Minibinder design against a DsrE/DsrF-like family protein

A methionine, set between an arginine and an aspartate, gives this site a hydrophobic patch with charged edges. The target is a DsrE/DsrF-like family protein from Knoellia sp. DB2414S, and the binder is a helical minibinder of 94 residues.

Target sequence: MSTATTRAEDEVGVVIHLDEDTSGKFEAVLRNVGHLLDELDRSPVELVAHGPGVAVMLRSNPHAGTVQDLRDRGLSLVACGNTLARMDIAPQELAPGVSVASSGLGQLVRRQRQGWSYVRP

Starting binder sequence: SMKEQIQAFRQAVKKVKNPDVRALGFFAYDMLMVLNNAASLKELARLEKEGLAAFHKKADELKEKVRGDERAEDELFRVIIEVYRLIENIKKAR

This is the structural model for those sequences.
């Protein structure tokens, strides 16, 4: 007996939590995202930036070129809206394609409730 | 002008309460002035790489020192993002 796959089950992926802004952390996380995109060919990969981690999603960040390359390879980018508001960061300062969740922690919870794997590298 | 933007950053750094974050801000001011006066695009790229490496090392060390001090953490984050903004503007002005 076969059953139809529900739409929610078709989009289970990996949500990556970035909440630190050290230069080595950005480099390591972005490298690991690249490896995940290669290894998990069909699974969604979403990077959620919270607190200081939001800096990686600024178009002015030194890693913006790498972030754009990863986005072109399918990476989804989500910034914590509460962090943007607290730090007076305008939406125009975000890299292309960054979406905004009301809170980064809320987005992480939502993805885990949808069955996504949670990774904090 | 870029010199005016960098001087405005210096004035904002003077108002930073945490003395270590303020010192990092003044280091960043000196770096930004050097970048703004680079003689060529090639020299600018080299100076940016070297300057940001030093800046990030200092900023990373300071993050541990200010951990748990919300005001100092916010001050540090603001310094870092303003440095990124100003470097981008320096490069655009070329």
């Amino acid at each position: 007996m076969s059953t139809a796959t529900t739409r929610a089950e078709d989009e289970v992926g990996v949500v990556i939590h970035l909440d630190e802004d050290t230069s080595g952390k950005f480099e390591a996380v972005l490298r690991n995202v690249g490896h995940l995109l290669d290894e998990l060919d069909r699974s969604p990969v979403e990077l959620v930036a919270h607190g200081p981690g939001v800096a990686v999603m600024l178009r002015s960040n030194p890693h913006a070129g790498t972030v754009q390359d990863l986005r072109d390879r399918g990476l989804s980018l989500v910034a914590c809206g509460n962090t943007l508001a607290r730090m007076d960061i305008a939406p125009q300062e975000l890299a292309p394609g960054v979406s905004v969740a009301s809170s980064g922690l809320g987005q992480l919870v939502r993805r885990q409730r949808q069955g996504w794997s949670y990774v904090r590298p | 002008s870029m010199k005016e933007q960098i001087q405005a950053f210096r004035q904002a750094v003077k108002k930073v309460k945490n003395p270590d974050v303020r010192a990092l801000g003044f280091f960043a001011y000196d770096m930004l002035m050097v970048l703004n006066n680079a003689a060529s695009l090639k020299e600018l790229a080299r100076l940016e790489k070297e300057g940001l490496a030093a800046f990030h090392k200092k900023a990373d060390e300071l993050k541990e020192k200010v951990r748990g001090d919300e005001r100092a953490e916010d001050e540090l984050f603001r310094v870092i993002i303003e440095v990124y903004r100003l470097i981008e503007n320096i490069k655009k002005a070329r």

All structures here are models, and computation, not experiment, decides whether a mutation strengthens binding, weakens it or leaves it alone.

The binder's helix 3 faces target Asp21 to Ser23 and reaches Pro62. Helix 4 runs past target Met87, Pro52 and the loop from Leu58 to Pro62. Each step makes one mutation in the binder and is compared with the parent sequence, the best design up to that point.

Step 1. Glu88Lys leaves predicted binding about the same. The glutamate, on helix 4, rests against target Ser60, and the lysine touches both Ser60 and Arg59. Reversing the charge makes little difference, which suggests that charge is not decisive here. The parent keeps Glu88.

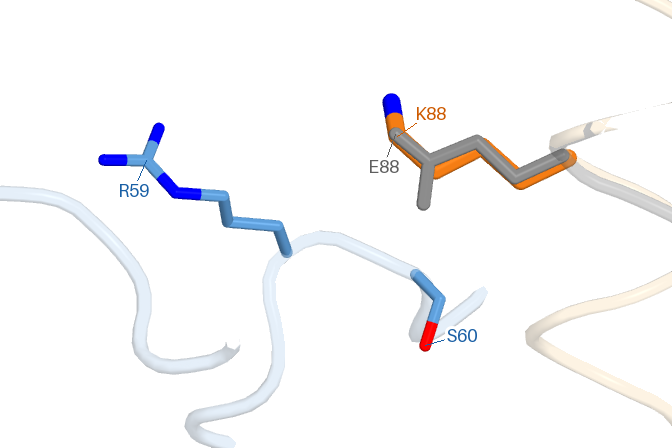
Glu88Lys beside target Arg59 and Ser60, with the old side chain in gray, the new one in orange and target residues in blue. Here and below, any dashes link polar atoms that lie close in one sampled model; only those that persist from model to model count as bonds in the text.

Step 2. Lys63Tyr is level with the parent by the score. On helix 3, the lysine's salt bridge to target Asp21 gives way to tyrosine packing against target Glu20 and Thr22. The new surface contact may offset the lost charge pair. Lys63 stays.

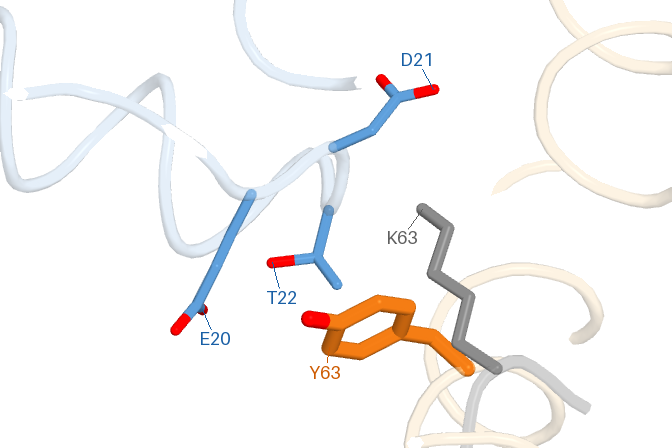
Lys63Tyr with target Glu20, Asp21 and Thr22.

Step 3. Arg85Thr is predicted to impair binding. The helix 4 arginine forms a salt bridge with target Glu93, whereas the short, neutral threonine only grazes target Ser60. Binder Phe77 gains contact with target Ile89, and binder Arg78 moves its hydrogen bond from the backbone of target Arg86 to that of Met87, but these shifts apparently do not compensate. Arg85 is retained.

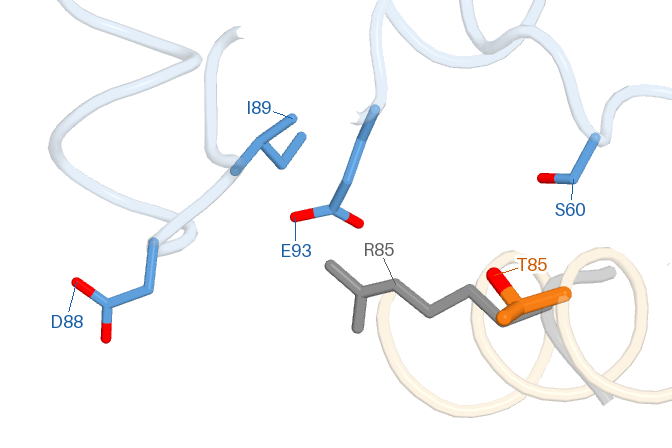
Arg85Thr with target Ser60, Asp88, Ile89 and Glu93.

Step 4. His56Phe performs much like the parent in silico. Both rings lie against target Ser23 from helix 3, so the contact does not seem to need histidine's polar nitrogens. The parent keeps His56.

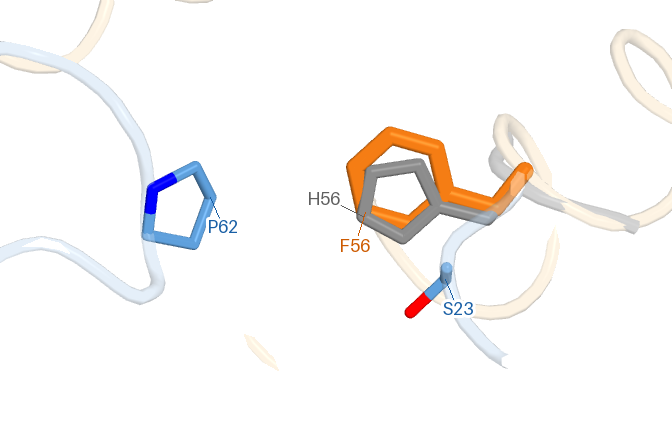
His56Phe near target Ser23 and Pro62.

Step 5. Tyr84Thr underperforms badly in silico. The tyrosine on helix 4 covers target Ser60, Asn61 and Pro62, and with threonine the binder can no longer be placed reliably. A small branched side chain probably cannot replace the broad face that an aromatic ring offers this loop. Tyr84 stays.

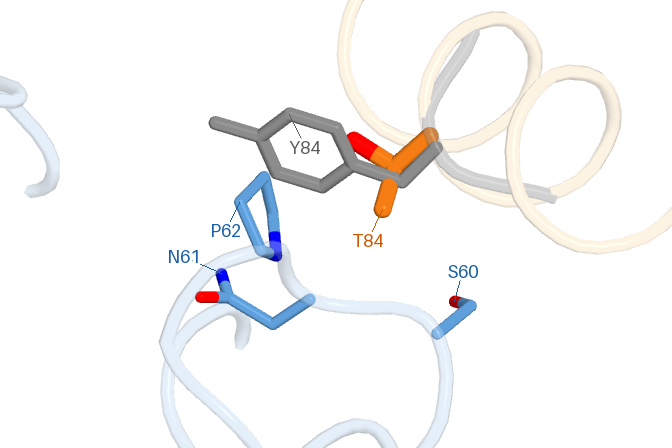
Tyr84Thr, with the variant laid onto the parent's pose, beside target Ser60, Asn61 and Pro62.

Step 6. Asp60Pro is inferior by the score. Proline touches target Thr22 just as the aspartate does, and binder Phe77 gains contact with target Thr83, so the contacts do not explain the drop. Proline lacks a backbone NH and may distort helix 3. The mutation is dropped.

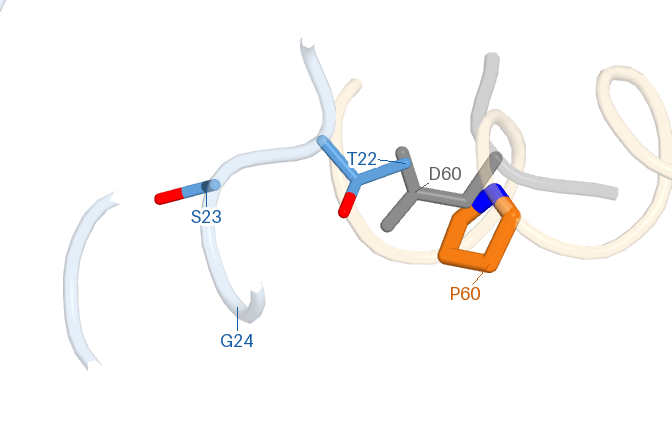
Asp60Pro with target Thr22, Ser23 and Gly24.

Step 7. Ile80Arg is predicted to improve binding. The isoleucine on helix 4 hardly reaches target Asp21. Arginine lies against that residue, forms a salt bridge with it and hydrogen-bonds to its backbone. Binder Arg67 also pairs with target Glu20, and binder Phe77 meets target Thr83. A long, positive side chain appears well matched to this acidic loop, and Arg80 enters the parent sequence.

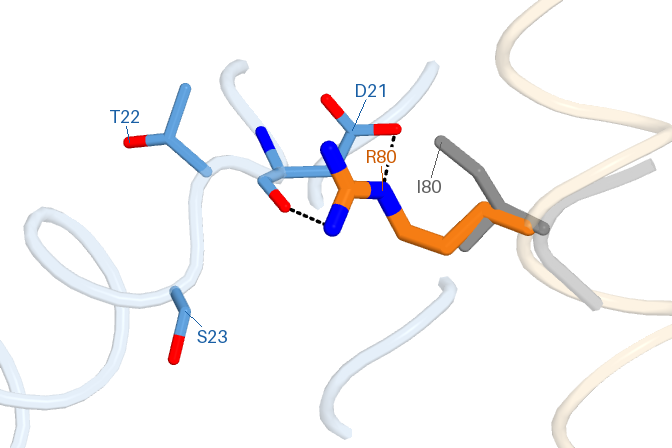
Ile80Arg with target Asp21, Thr22 and Ser23.

Step 8. With Asp60Tyr, the design is far inferior by the score. In the current parent, binder Asp60 both touches target Thr22 and hydrogen-bonds to the backbone of target Ser23. The tyrosine variant yields no dependable model of the complex, perhaps because a bulky ring cannot sit where the compact carboxylate does. Asp60 remains.

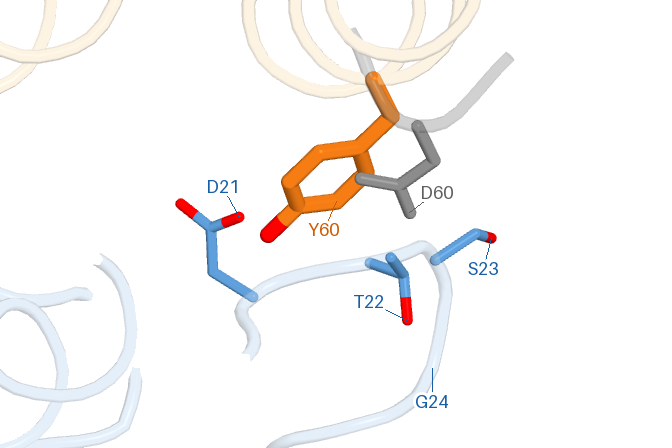
Asp60Tyr with target Asp21, Thr22, Ser23 and Gly24.

Step 9. Asp60Pro, now in the parent that carries Arg80, is predicted to impair binding severely. The binder's placement becomes uncertain. Proline's side chain cannot make the aspartate's hydrogen bond to the backbone of target Ser23, which may add to any strain in the helix. It is again discarded.

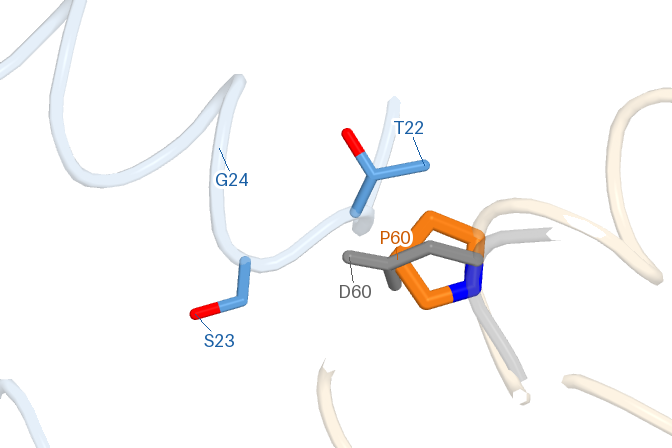
Asp60Pro, with the variant superposed on the parent's pose, beside target Thr22, Ser23 and Gly24.

Step 10. His56Tyr underperforms the parent in silico. Tyrosine keeps the histidine's contact with target Ser23 and adds one with Pro62, so no lost contact accounts for the result. Since phenylalanine is tolerated in step 4, the hydroxyl may be at fault, although that comparison uses an earlier parent. His56 is kept.

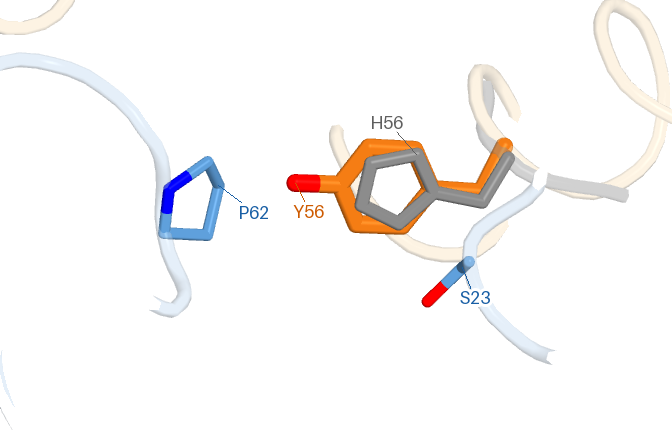
His56Tyr with target Ser23 and Pro62.

Step 11. Arg85Tyr causes a large fall in predicted binding. The arginine now hydrogen-bonds to the backbone of target Asp88 as well as pairing with Glu93, while the tyrosine variant has no convincing bound arrangement. With both a small and a large neutral replacement faring poorly, positive charge at this reach is probably what matters. Arg85 stays.

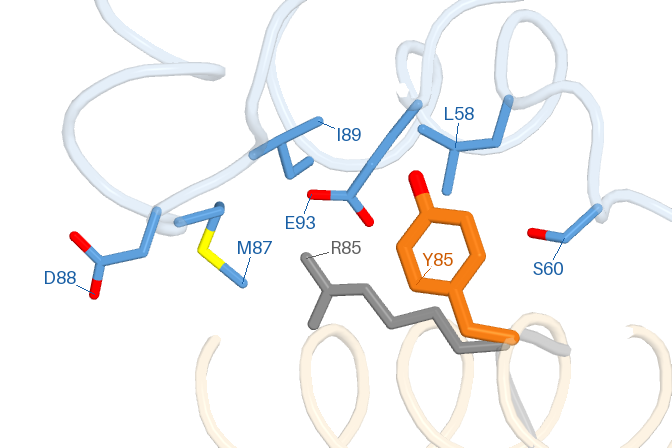
Arg85Tyr, with the variant laid onto the parent's pose, among target Leu58, Ser60, Met87, Asp88, Ile89 and Glu93.

Step 12. Asp74Glu makes no real difference by the score. Either acid forms a salt bridge from helix 4 to target Arg86, whose flexible side chain can presumably accommodate the extra methylene. The parent keeps Asp74.

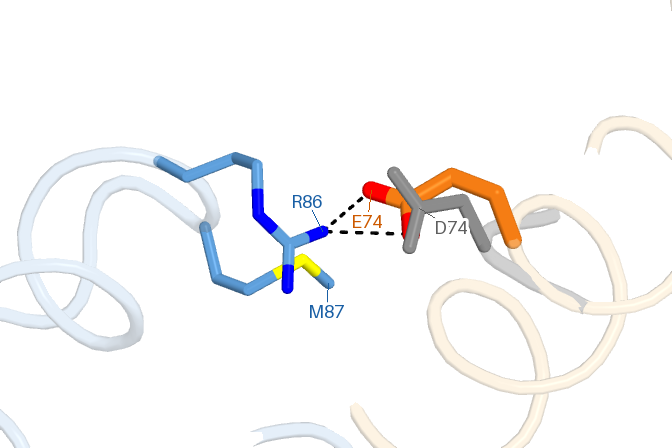
Asp74Glu with target Arg86 and Met87.

Step 13. Arg80Met falls far short of the parent in silico. Methionine only brushes target Asp21, giving up the arginine's salt bridge, backbone hydrogen bond and close packing. The pairing of binder Arg67 with target Glu20 also disappears. Methionine is long and flexible too, so the arginine's value likely lies in its charged, hydrogen-bonding tip. Arg80 is retained.

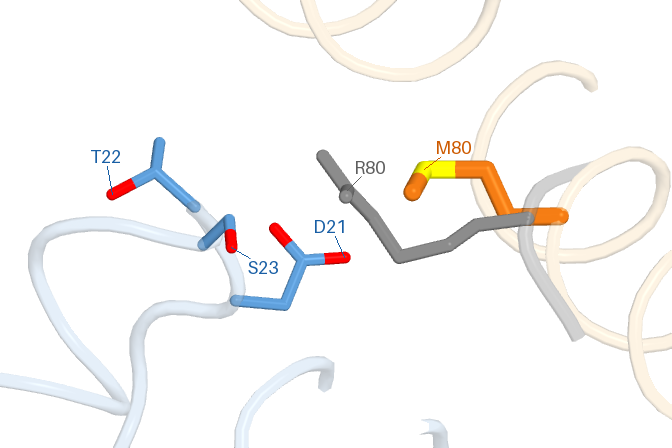
Arg80Met with target Asp21, Thr22 and Ser23.

Step 14. Asp60Leu is predicted to impair binding greatly. The aspartate touches target Thr22 and bonds to the Ser23 backbone, but with leucine the model does not settle on a trustworthy complex. Leucine is similarly branched and suits a helix, which points to a need for a polar group here. Asp60 stays.

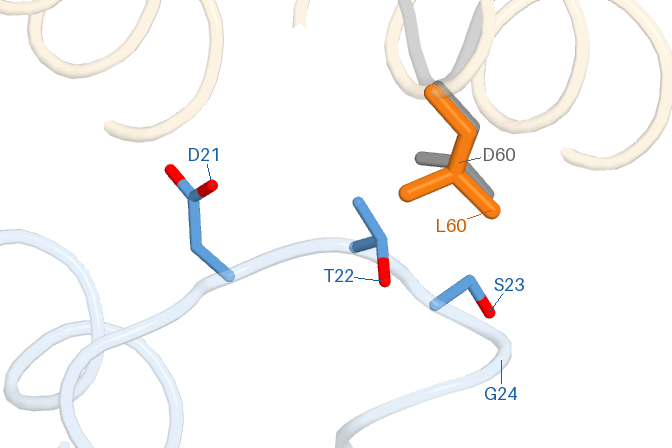
Asp60Leu, with the variant superposed on the parent's pose, beside target Asp21, Thr22, Ser23 and Gly24.

Step 15. Phe77Gln outperforms the parent in silico. The helix 4 phenylalanine lies against target Gly51, Pro52, Thr83 and Met87. Glutamine keeps the Met87 contact and trades the rest for a hydrogen bond to the Gly51 backbone, while binder Arg78 regains a salt bridge with target Asp88 seen in the starting design. Satisfying a backbone polar group seems to be worth more here than covering it with a ring. Gln77 is carried forward alongside Arg80.

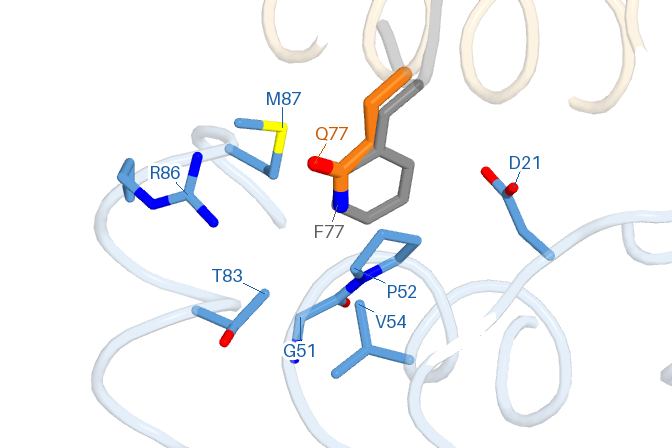
Phe77Gln among target Asp21, Gly51, Pro52, Val54, Thr83, Arg86 and Met87.

Step 16. Asp60Glu is greatly inferior by the score. In place of the aspartate's contacts with target Thr22 and the Ser23 backbone, glutamate touches and hydrogen-bonds to Ser23, bonds to the Gly24 backbone and comes close to the like charge of target Glu27. Binder Lys63 leaves target Glu20 for Asp21 and Ser23, and binder Leu52 and His56 lose hold of target Pro62 and Ser23, respectively. The longer acid appears to displace helix 3 and invite repulsion. Asp60 is kept.

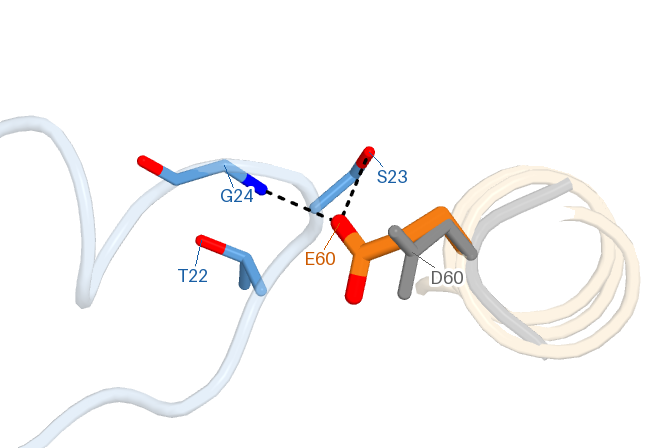
Asp60Glu, with the parent binder laid onto the new pose, beside target Thr22, Ser23 and Gly24.

Step 17. Predicted binding drops steeply with Arg78Ser. From helix 4, the arginine hydrogen-bonds to the backbone of target Arg86, lies along Met87 and pairs with Asp88. The serine variant cannot be positioned with confidence, plausibly because so short a side chain fills none of these roles. Arg78 remains.

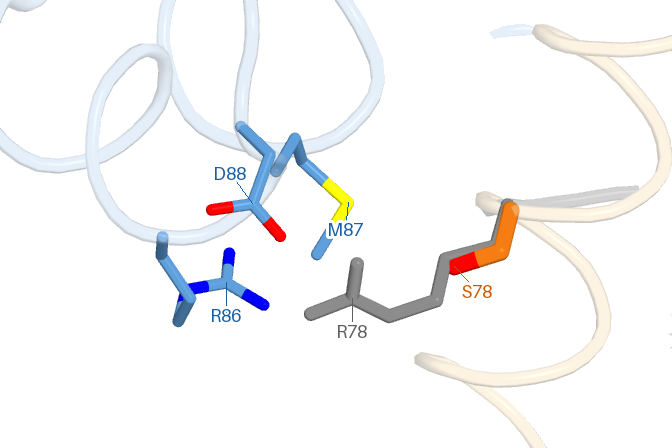
Arg78Ser, with the variant laid onto the parent's pose, beside target Arg86, Met87 and Asp88.

Step 18. Gln77Ile is predicted to impair binding. Isoleucine sits against target Pro52 and Met87 but cannot make the glutamine's hydrogen bond to the Gly51 backbone. Binder Asp74 gains contact with target Met87, and binder Arg67 loses its salt bridge to target Glu20. Together with step 15, this suggests that the polar amide serves better than hydrophobic packing alone. Gln77 stays.

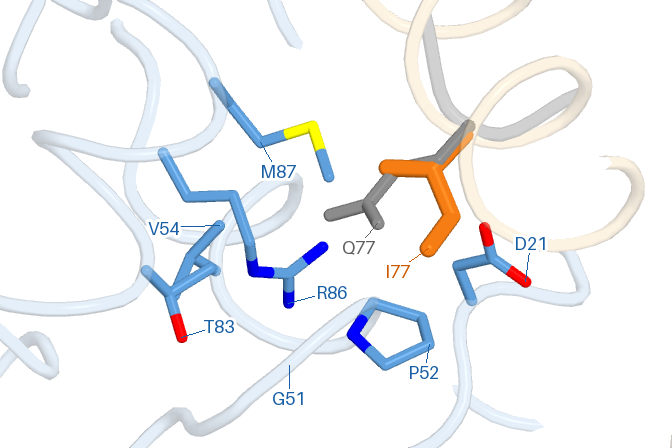
Gln77Ile among target Asp21, Gly51, Pro52, Val54, Thr83, Arg86 and Met87.

Step 19. Glu88Tyr is superior by the score. The glutamate touches only target Ser60, whereas tyrosine lies against Arg59 too, and binder Asp74 picks up contact with target Met87. Lysine reaches the same loop residues without benefit in step 1, albeit in an earlier parent, so the gain may come from the flat ring fitting the loop. Tyr88 joins the parent sequence.

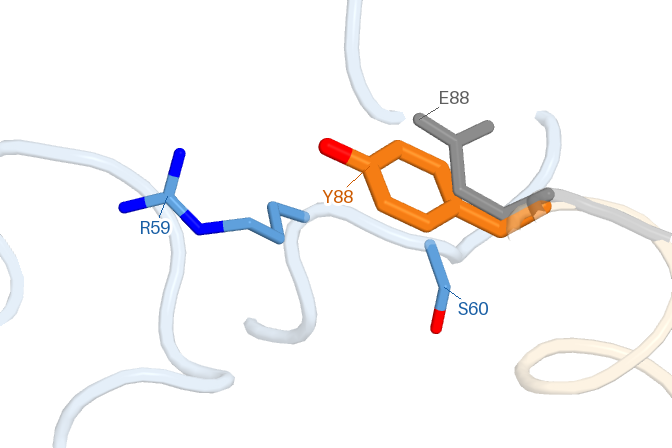
Glu88Tyr with target Arg59 and Ser60.

The best design overall carries Phe77Gln, Ile80Arg and Glu88Tyr, all on helix 4. It far outperforms the starting design in silico, and its interface is predicted with confidence.

Final binder sequence: SMKEQIQAFRQAVKKVKNPDVRALGFFAYDMLMVLNNAASLKELARLEKEGLAAFHKKADELKEKVRGDERAEDELQRVRIEVYRLIYNIKKAR

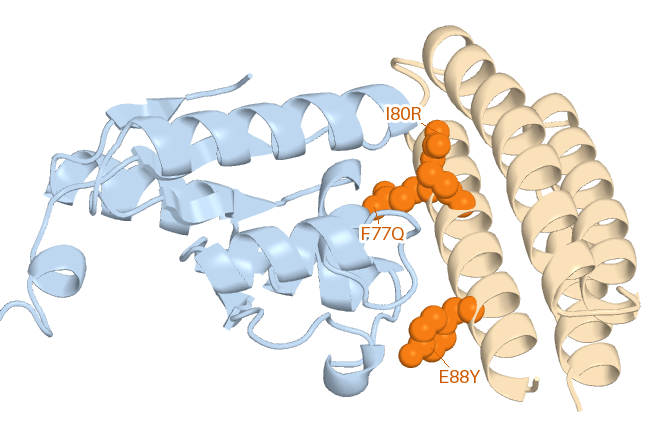
The final complex, with the target in pale blue, the binder in pale orange and side chains that differ from the start as orange spheres.

For this target, the predictions favor long, positive side chains facing its acidic residues: binder Arg80 at target Asp21, Arg78 at Asp88 and Arg85 at Glu93, each also hydrogen-bonding to the target's backbone. Beside target Met87, they prefer a glutamine at binder position 77, able to bond to the Gly51 backbone, over phenylalanine or isoleucine. Along the target loop from Arg59 to Pro62, they favor tyrosines at binder positions 84 and 88. Binder position 60 calls for a short acid against target Thr22 and Ser23, with aspartate ahead of every replacement tried.

There is more latitude at binder position 74, where either acid pairs with target Arg86, at 63, which accepts lysine or tyrosine, and at 56, which accepts histidine or phenylalanine. The predictions argue against neutral replacements for the arginines at 78, 80 and 85, a small side chain at 84, tyrosine at 56, and proline, bulk or even a slightly longer acid at 60.